Biochemist: What surface does the binder cover on this target, a VapC family toxin from a type II toxin-antitoxin system of Neisseriaceae?

The target sequence is MRIAVDTNVLVRLLTNDHPEQVRMAVDAIRNAEQICVPTHVFCELVWVLSRTYEYGLDDIQKALESLIQLDGLIYAEDEVAAGMEQLRLGGDFADGINEYTGNIMGANQFVTFDKKAVTIMKKRHRNALYLKSDNKPKS

The starting minibinder, 82 residues long, is MTPDEEFDYLLRRFSGRPPDPLMLLYRAAVQDAATALGLTDPEERLRYIEAEMEAFIRLKNDPNDSPEARRFRRRFRRLLRR

The predicted pose of the binder on its target:
């Protein structure tokens, strides 16, 4: 059987904060031949681990690395890899995915108000533009 | 000790940050294997399960790809299909 899982199923596996739900999530995954995880669920998972569970960068990277090793996991490997590379360099996971998917859609340049995102994307040899305001208050 | 209580005990015993989903899945499969082997004594069951968890820790990601590690990874995949 092929299943799709929501973010909270993955959260149980990566936090152990609800023993009964951990058992239920483990059973559901063990009984499946394939587990589908959409890219937006990966994005939500990273946000929840960071904001709700206060996982640091190293813990989030370890969580994602162990998750993608699950046998039978079906996900957009190139999208998640782009997000993981952005994250590894200290950036936002979703920005890496957004730049990658925009490029696949035919975009030539990633545009953002986030200077750090642009700095990291240039290290990754991606074409990114930092949008900034030239409006200075008088003091 | 009920299977649910055993699961909860092992979860606390082998907890890490972040937890490893592969270890969680394998532990559940090893608990089922212990039942299939007829291990009903709680102490004997835990010795069997804990030995397999130690094997997981040592062999699952062995960078040397030894014959022992390859045999473990085949057992790992076989047990998780159940």
């Amino acid at each position: 059987m092929r299943i799709a899982v929501d973010t909270n199923v993955l959260v149980r596996l990566l936090t152990n904060d609800h023993p009964e739900q951990v058992r239920m999530a483990v059973d559901a995954i063990r009984n499946a031949e394939q587990i589908c995880v959409p890219t937006h669920v990966f994005c939500e998972l990273v946000w929840v681990l960071s904001r709700t569970y206060e996982y640091g960068l190293d813990d989030i990277q370890k969580a994602l690395e162990s998750l993608i090793q699950l046998d039978g996991l079906i996900y957009a490997e190139d999208e998640v890899a782009a997000g993981m590379e952005q994250l590894r360099l200290g950036g936002d996971f979703a920005d890496g995915i957004n730049e990658y998917t925009g490029n696949i859609m035919g975009a030539n340049q990633f545009v953002t108000f986030d200077k750090k995102a642009v700095t990291i994307m240039k290290k990754r040899h991606r074409n990114a533009l930092y949008l900034k305001s030239d409006n200075k208050p008088k003091s | 000790m009920t299977p649910d209580e055993e699961f909860d005990y092992l979860l606390r015993r082998f907890s890490g940050r972040p937890p490893d989903p592969l270890m969680l899945l394998y532990r559940a499969a090893v608990q089922d294997a212990a039942t299939a082997l007829g291990l009903t004594d709680p102490e004997e069951r835990l010795r069997y399960i804990e030995a397999e968890m130690e094997a997981f820790i040592r062999l699952k990601n062995d960078p040397n790809d030894s014959p022992e590690a390859r045999r473990f990874r085949r057992r790992f995949r076989r047990l998780l299909r159940r």

Structural biologist: A mostly helical one. The target's L13, L14, V22, V26, I29 and L70 offer hydrophobic surface, alongside the charged R23, R30 and D59. The binder covers it with its first two helices and the loop between them. All structures here are computed, so every effect on binding is a prediction, not a measurement.

Biochemist: Take the start as the reference, meaning the best design so far. What does N61Q do?

Structural biologist: The binder's N61, in a loop, only grazes the target's Q69. The candidate ranks about level, so the reference stays. Glutamine makes no lasting contact, suggesting little depends on this position.

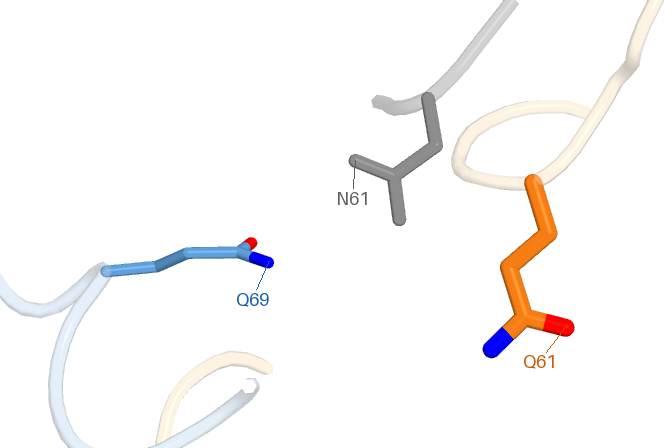
N61Q near the target's Q69, with the old side chain in gray, the new in orange and target residues in blue. These views use one predicted model apiece and draw its polar contacts as dashes; some don't hold up in repeat predictions, and the text doesn't count them.

Biochemist: And D32K, in helix 2?

Structural biologist: D32 forms a salt bridge with the target's R30. The substitution is predicted to destabilize the complex severely and is dropped. No reliable pose emerges, but lysine presumably turns attraction to R30 into repulsion.

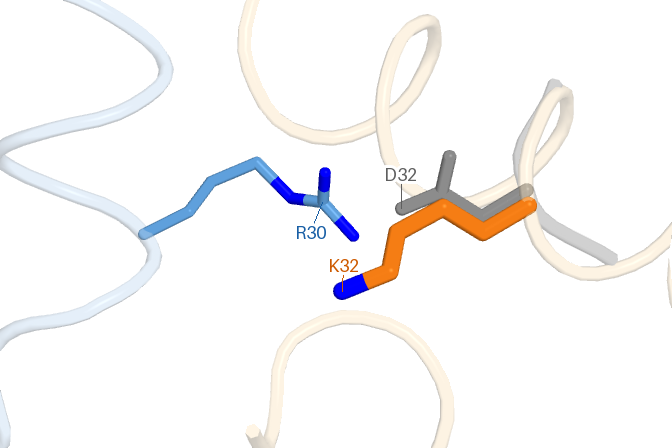
D32K beside the target's R30, with the variant laid onto the reference pose.

Biochemist: What about D20K/L25Q?

Structural biologist: The loop residue D20 brushes the target's S66, while L25 in helix 2 rests against the target's V26, I29 and R30. This candidate ranks far worse, and its placement is uncertain. A polar amide probably suits that hydrophobic patch poorly, though the charge reversal could also contribute.

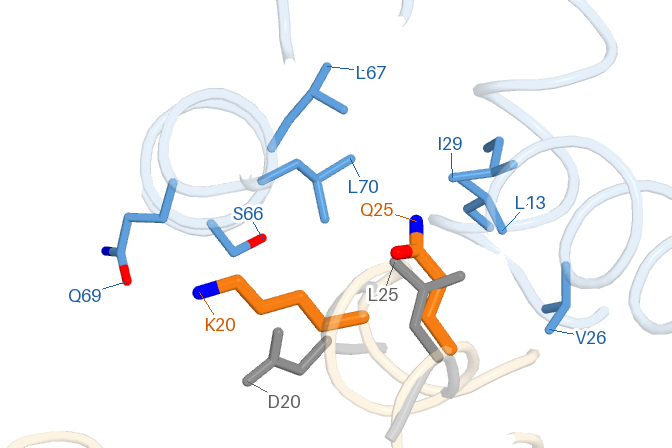
D20K/L25Q laid onto the reference pose, near target residues including V26, I29 and S66.

Biochemist: How does D4K fare?

Structural biologist: D4, in helix 1, lies against the target's R23 and forms a salt bridge with it. The ranking is essentially unchanged, and D4 stays. Lysine hardly reaches R23, so that bridge appears dispensable, perhaps because the binder's D8 also pairs with this arginine.

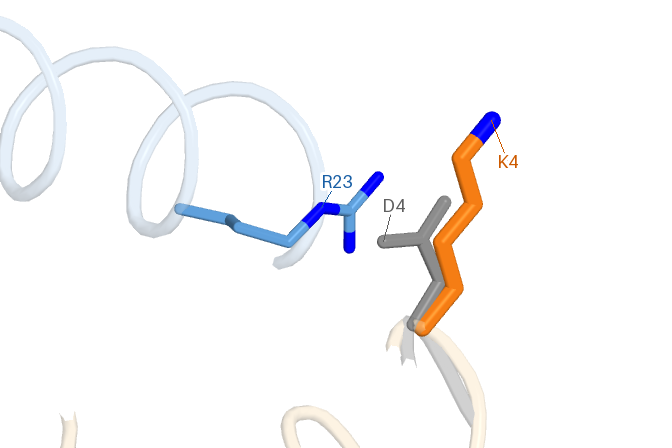
D4K beside the target's R23.

Biochemist: What happens with A29S/D32L?

Structural biologist: Both sit in helix 2 by the target's R30, A29 just touching it and D32 pairing with its charge. The candidate ranks much worse and yields no dependable pose. Losing the acid is the likely cause, given D32K, but the serine is not assessed alone.

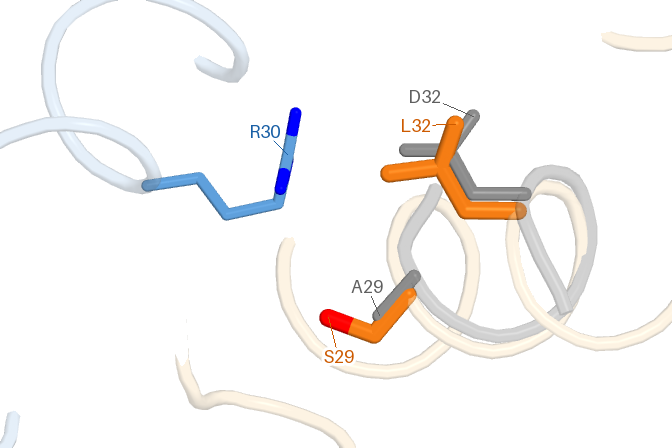
A29S/D32L near the target's R30.

Biochemist: And F7Y/L22N?

Structural biologist: F7 in helix 1 contacts the target's V22 and R23, and L22 in helix 2 contacts its Q69 and L70. Together the substitutions are predicted to stabilize the complex, and this becomes the reference. Y7 still lies on R23 and hydrogen-bonds to its backbone. N22 keeps touching L70 and hydrogen-bonds to the backbone of the target's S66. These bonds may outweigh the loss of the binder's D8 salt bridge, but neither substitution can take the credit alone.

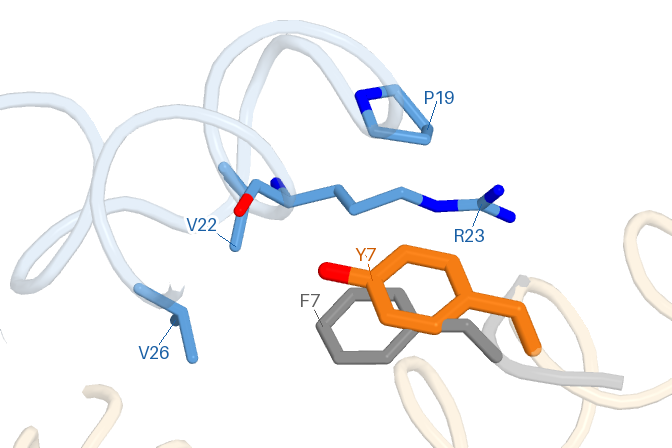
F7Y among the target's P19, V22, R23 and V26.

Biochemist: Then Y7W, at the same position?

Structural biologist: It replaces the tyrosine that leans on the target's R23 and bonds to its backbone. The candidate ranks better and is carried forward. Tryptophan spreads over the target's P19, V22, R23 and V26 and hydrogen-bonds to the backbone of that proline. Nearby, the binder's Q31 gains a hydrogen bond to R23. The larger ring probably covers the patch more fully while still supplying a donor.

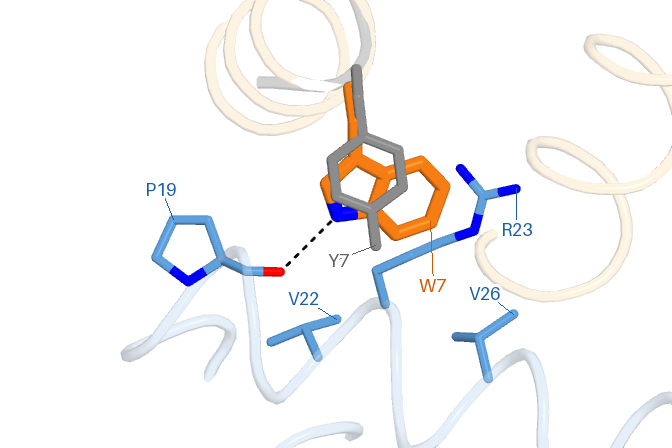
Y7W against the target's P19, V22, R23 and V26.

Biochemist: What does L11F/D20M do?

Structural biologist: L11 in helix 1 sits on the target's P19, and D20 skims its S66. The pair ranks far worse, leaving the reference in place. F11 contacts the target's N16 instead, M20 remains marginal, and the binder's W7 loses its hydrogen bond. The bulkier ring may disturb helix 1, although D20 is also replaced in an earlier poorly ranked pair and could matter.

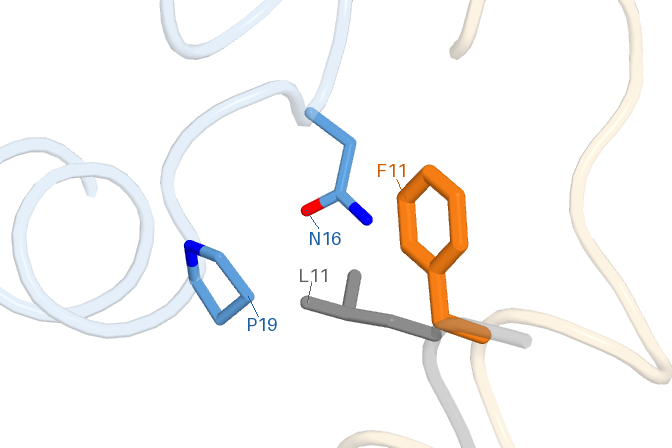
L11F near the target's N16 and P19.

Biochemist: And K60H?

Structural biologist: K60 is a loop residue with no persistent target contact. The prediction is essentially neutral, so lysine stays. Histidine makes no steady contact either, as expected away from the interface.

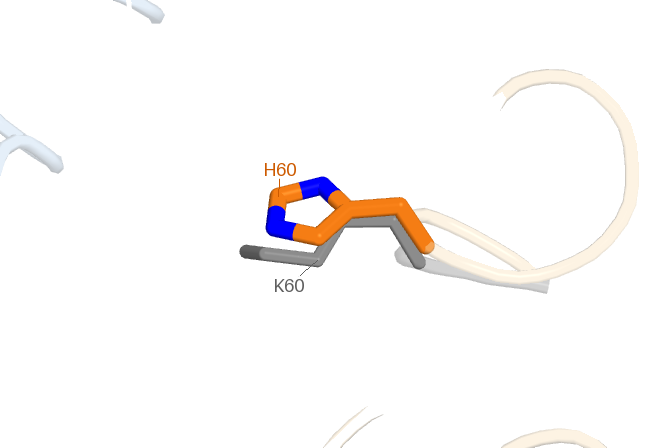
K60H, with no target residue close enough to draw.

Biochemist: How about R17D/L79R?

Structural biologist: R17, in the loop after helix 1, lies along the target's Y55 and D59 and forms a salt bridge with D59. L79 in helix 4 has no stable target contact. The candidate ranks worse and is set aside. D17 only grazes the target's K62, and R79 its R30. Trading the bridge for an acid near D59 seems the likelier cause, though R79 also brings like charges together.

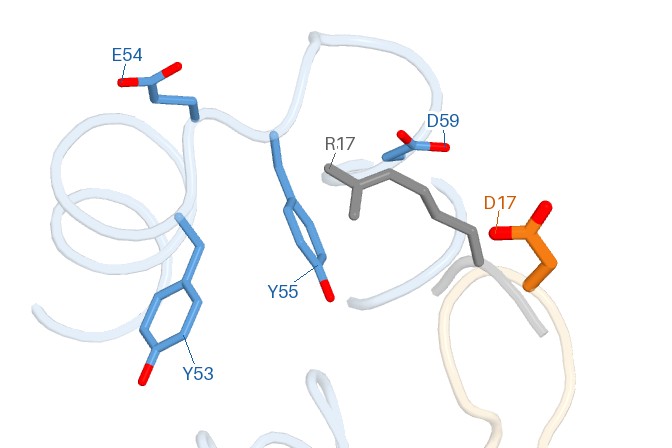
R17D near the target's Y53, E54, Y55 and D59.

Biochemist: What about D32E?

Structural biologist: This again replaces the aspartate paired with the target's R30. It ranks about the same, and the reference keeps D32. Glutamate preserves the salt bridge, so charge appears to matter more here than length.

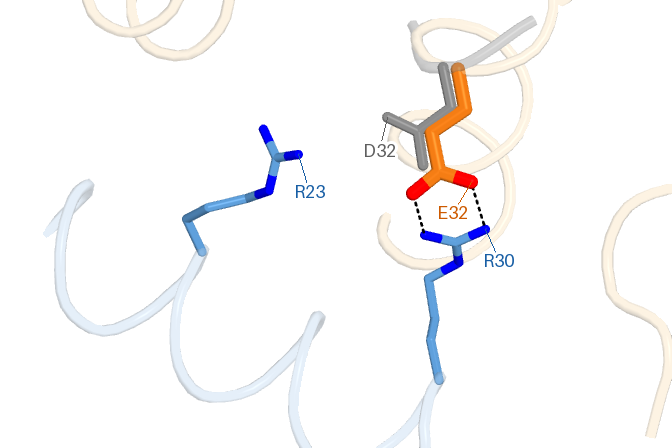
D32E with the target's R23 and R30.

Biochemist: And P21I/Q31D?

Structural biologist: Both are in helix 2. P21 nestles against the target's L13, L14, S66 and L70, and Q31 hydrogen-bonds to its R23. The pair is predicted to destabilize the complex strongly and is not kept. I21 retains L13 and L14 but trades L70 for L67, while D31 finds no steady partner and the binder's W7 loses its hydrogen bond. Proline may set the shape of the helix's start, or aspartate may be too short to reach R23; the two effects cannot be separated.

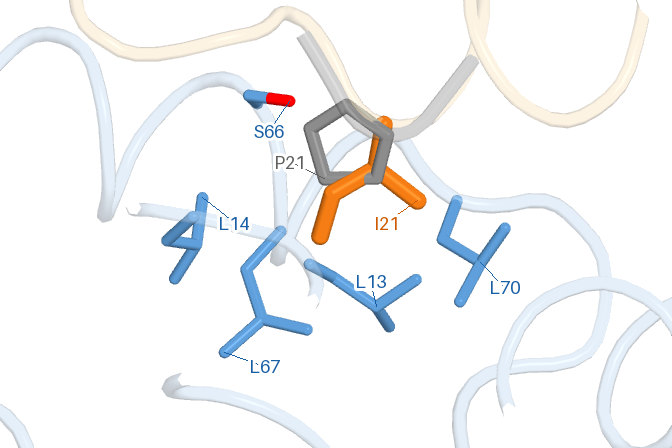
P21I among the target's L13, L14, S66, L67 and L70.

Biochemist: What comes of N22M/M23R?

Structural biologist: N22 bonds to the backbone of the target's S66 and touches L70, while the binder's neighboring M23 has no regular target contact. This candidate ranks far below the reference. M22 lies against S66 and L70 without that hydrogen bond, and the new arginine finds no target partner. The binder's P18 also slips off the target's Y55 and A63. The missing bond may contribute, but so could an effect of the arginine on the binder's fold.

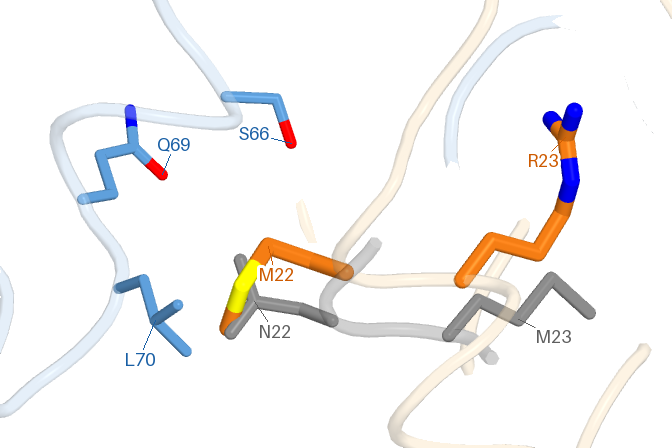
N22M/M23R near the target's S66, Q69 and L70.

Biochemist: And D8R/P19A?

Structural biologist: D8 in helix 1 now only brushes the target's P19. The binder's own P19, in the loop, rests on the target's L14, T15 and N16. The candidate ranks better and becomes the reference. R8 lies against the target's proline, and A19 contacts L14 and forms a backbone-to-backbone hydrogen bond with it. The binder's R17 adds bonds to the backbone of the target's Y53 and E54. Unlike proline, alanine has a backbone NH to donate, which plausibly helps seat the loop, though R8 may share the credit.

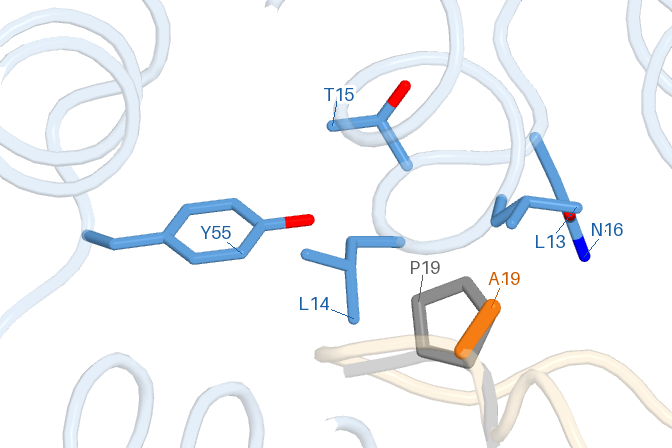
P19A near the target's L13, L14, T15, N16 and Y55.

Biochemist: What does R17E/L80I do?

Structural biologist: R17 now combines those backbone bonds with its Y55 contact and D59 salt bridge, while L80 in helix 4 has no steady target contact. The prediction is a large destabilization, so the reference stands. E17 scarcely touches the target's D59, and I80 contacts its D71 and makes a backbone hydrogen bond to its R30. Those gains apparently cannot offset losing the arginine's network.

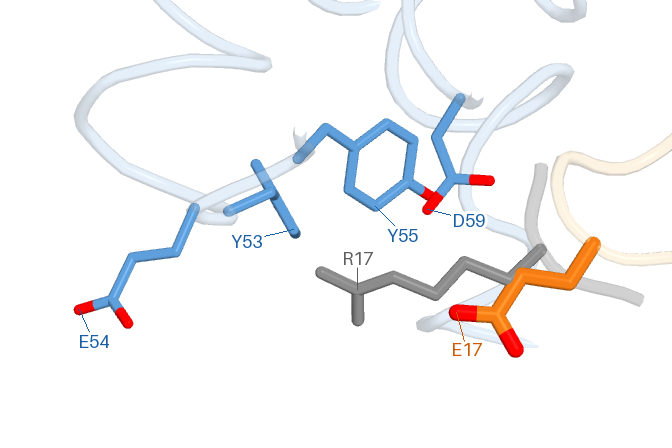
R17E near the target's Y53, E54, Y55 and D59.

Biochemist: And R17E/I57V?

Structural biologist: The same arginine is replaced, along with I57 in helix 3, which has no lasting contact with the target. This too ranks far worse. E17 keeps only the contact with the target's Y55, and V57 gains none. Position 17 never changes alone, but every candidate with an acid there ranks worse, which points to a need for positive charge near D59.

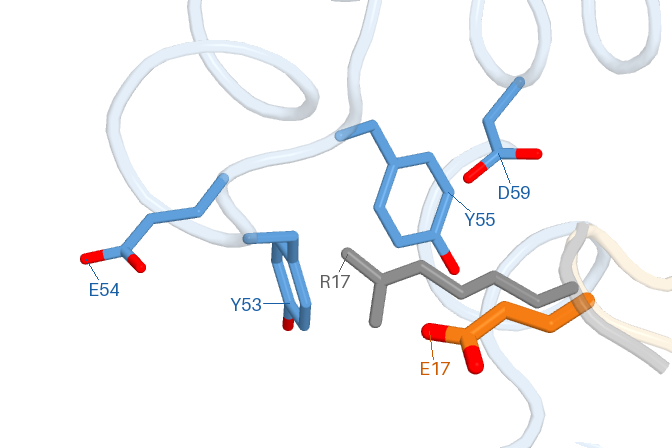
R17E beside the target's Y53, E54, Y55 and D59.

Biochemist: Which design comes out best overall?

Structural biologist: The one carrying F7W/D8R/P19A/L22N. It ranks far better than the start, and its interface is predicted with confidence.

Its sequence is MTPDEEWRYLLRRFSGRPADPNMLLYRAAVQDAATALGLTDPEERLRYIEAEMEAFIRLKNDPNDSPEARRFRRRFRRLLRR

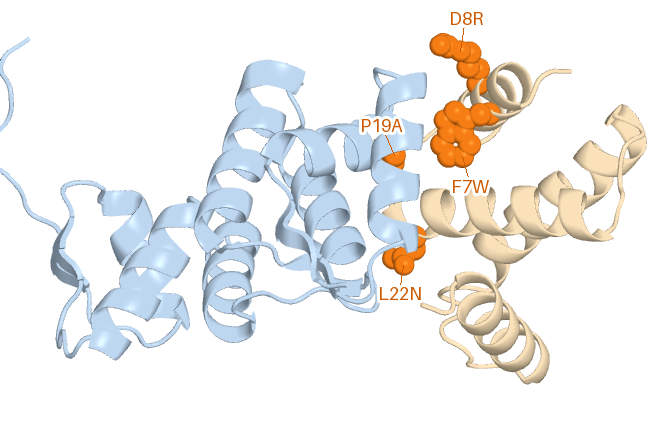
The final complex, with the target in pale blue, the binder in pale orange and side chains that differ from the start as orange spheres.

Biochemist: So what does this target want from a binder?

Structural biologist: The predictions favor a hydrophobic center held by well-placed polar contacts. Binder position 7 does best with tryptophan, which covers the target's V22, R23 and V26 and bonds to the backbone of its P19. The binder's P21, L24 and L25 cover the hydrophobic stretch from the target's L13 and L14 to V26 and I29. On either side, the models favor arginine at binder position 17 for the target's D59 and nearby backbone, and either acid at 32 for its R30.

They also favor reaching the target's backbone, with alanine at binder position 19 bonding to L14 and asparagine at 22 to S66, though each arrives with a second substitution. Binder positions 4, 60 and 61 tolerate the changes tried. The clearest things to avoid are removing the acid at 32 and putting one at 17. On weaker evidence from paired substitutions, the predictions also discourage a bulky ring at 11, a polar residue at 25, and replacing the binder's P21 or Q31.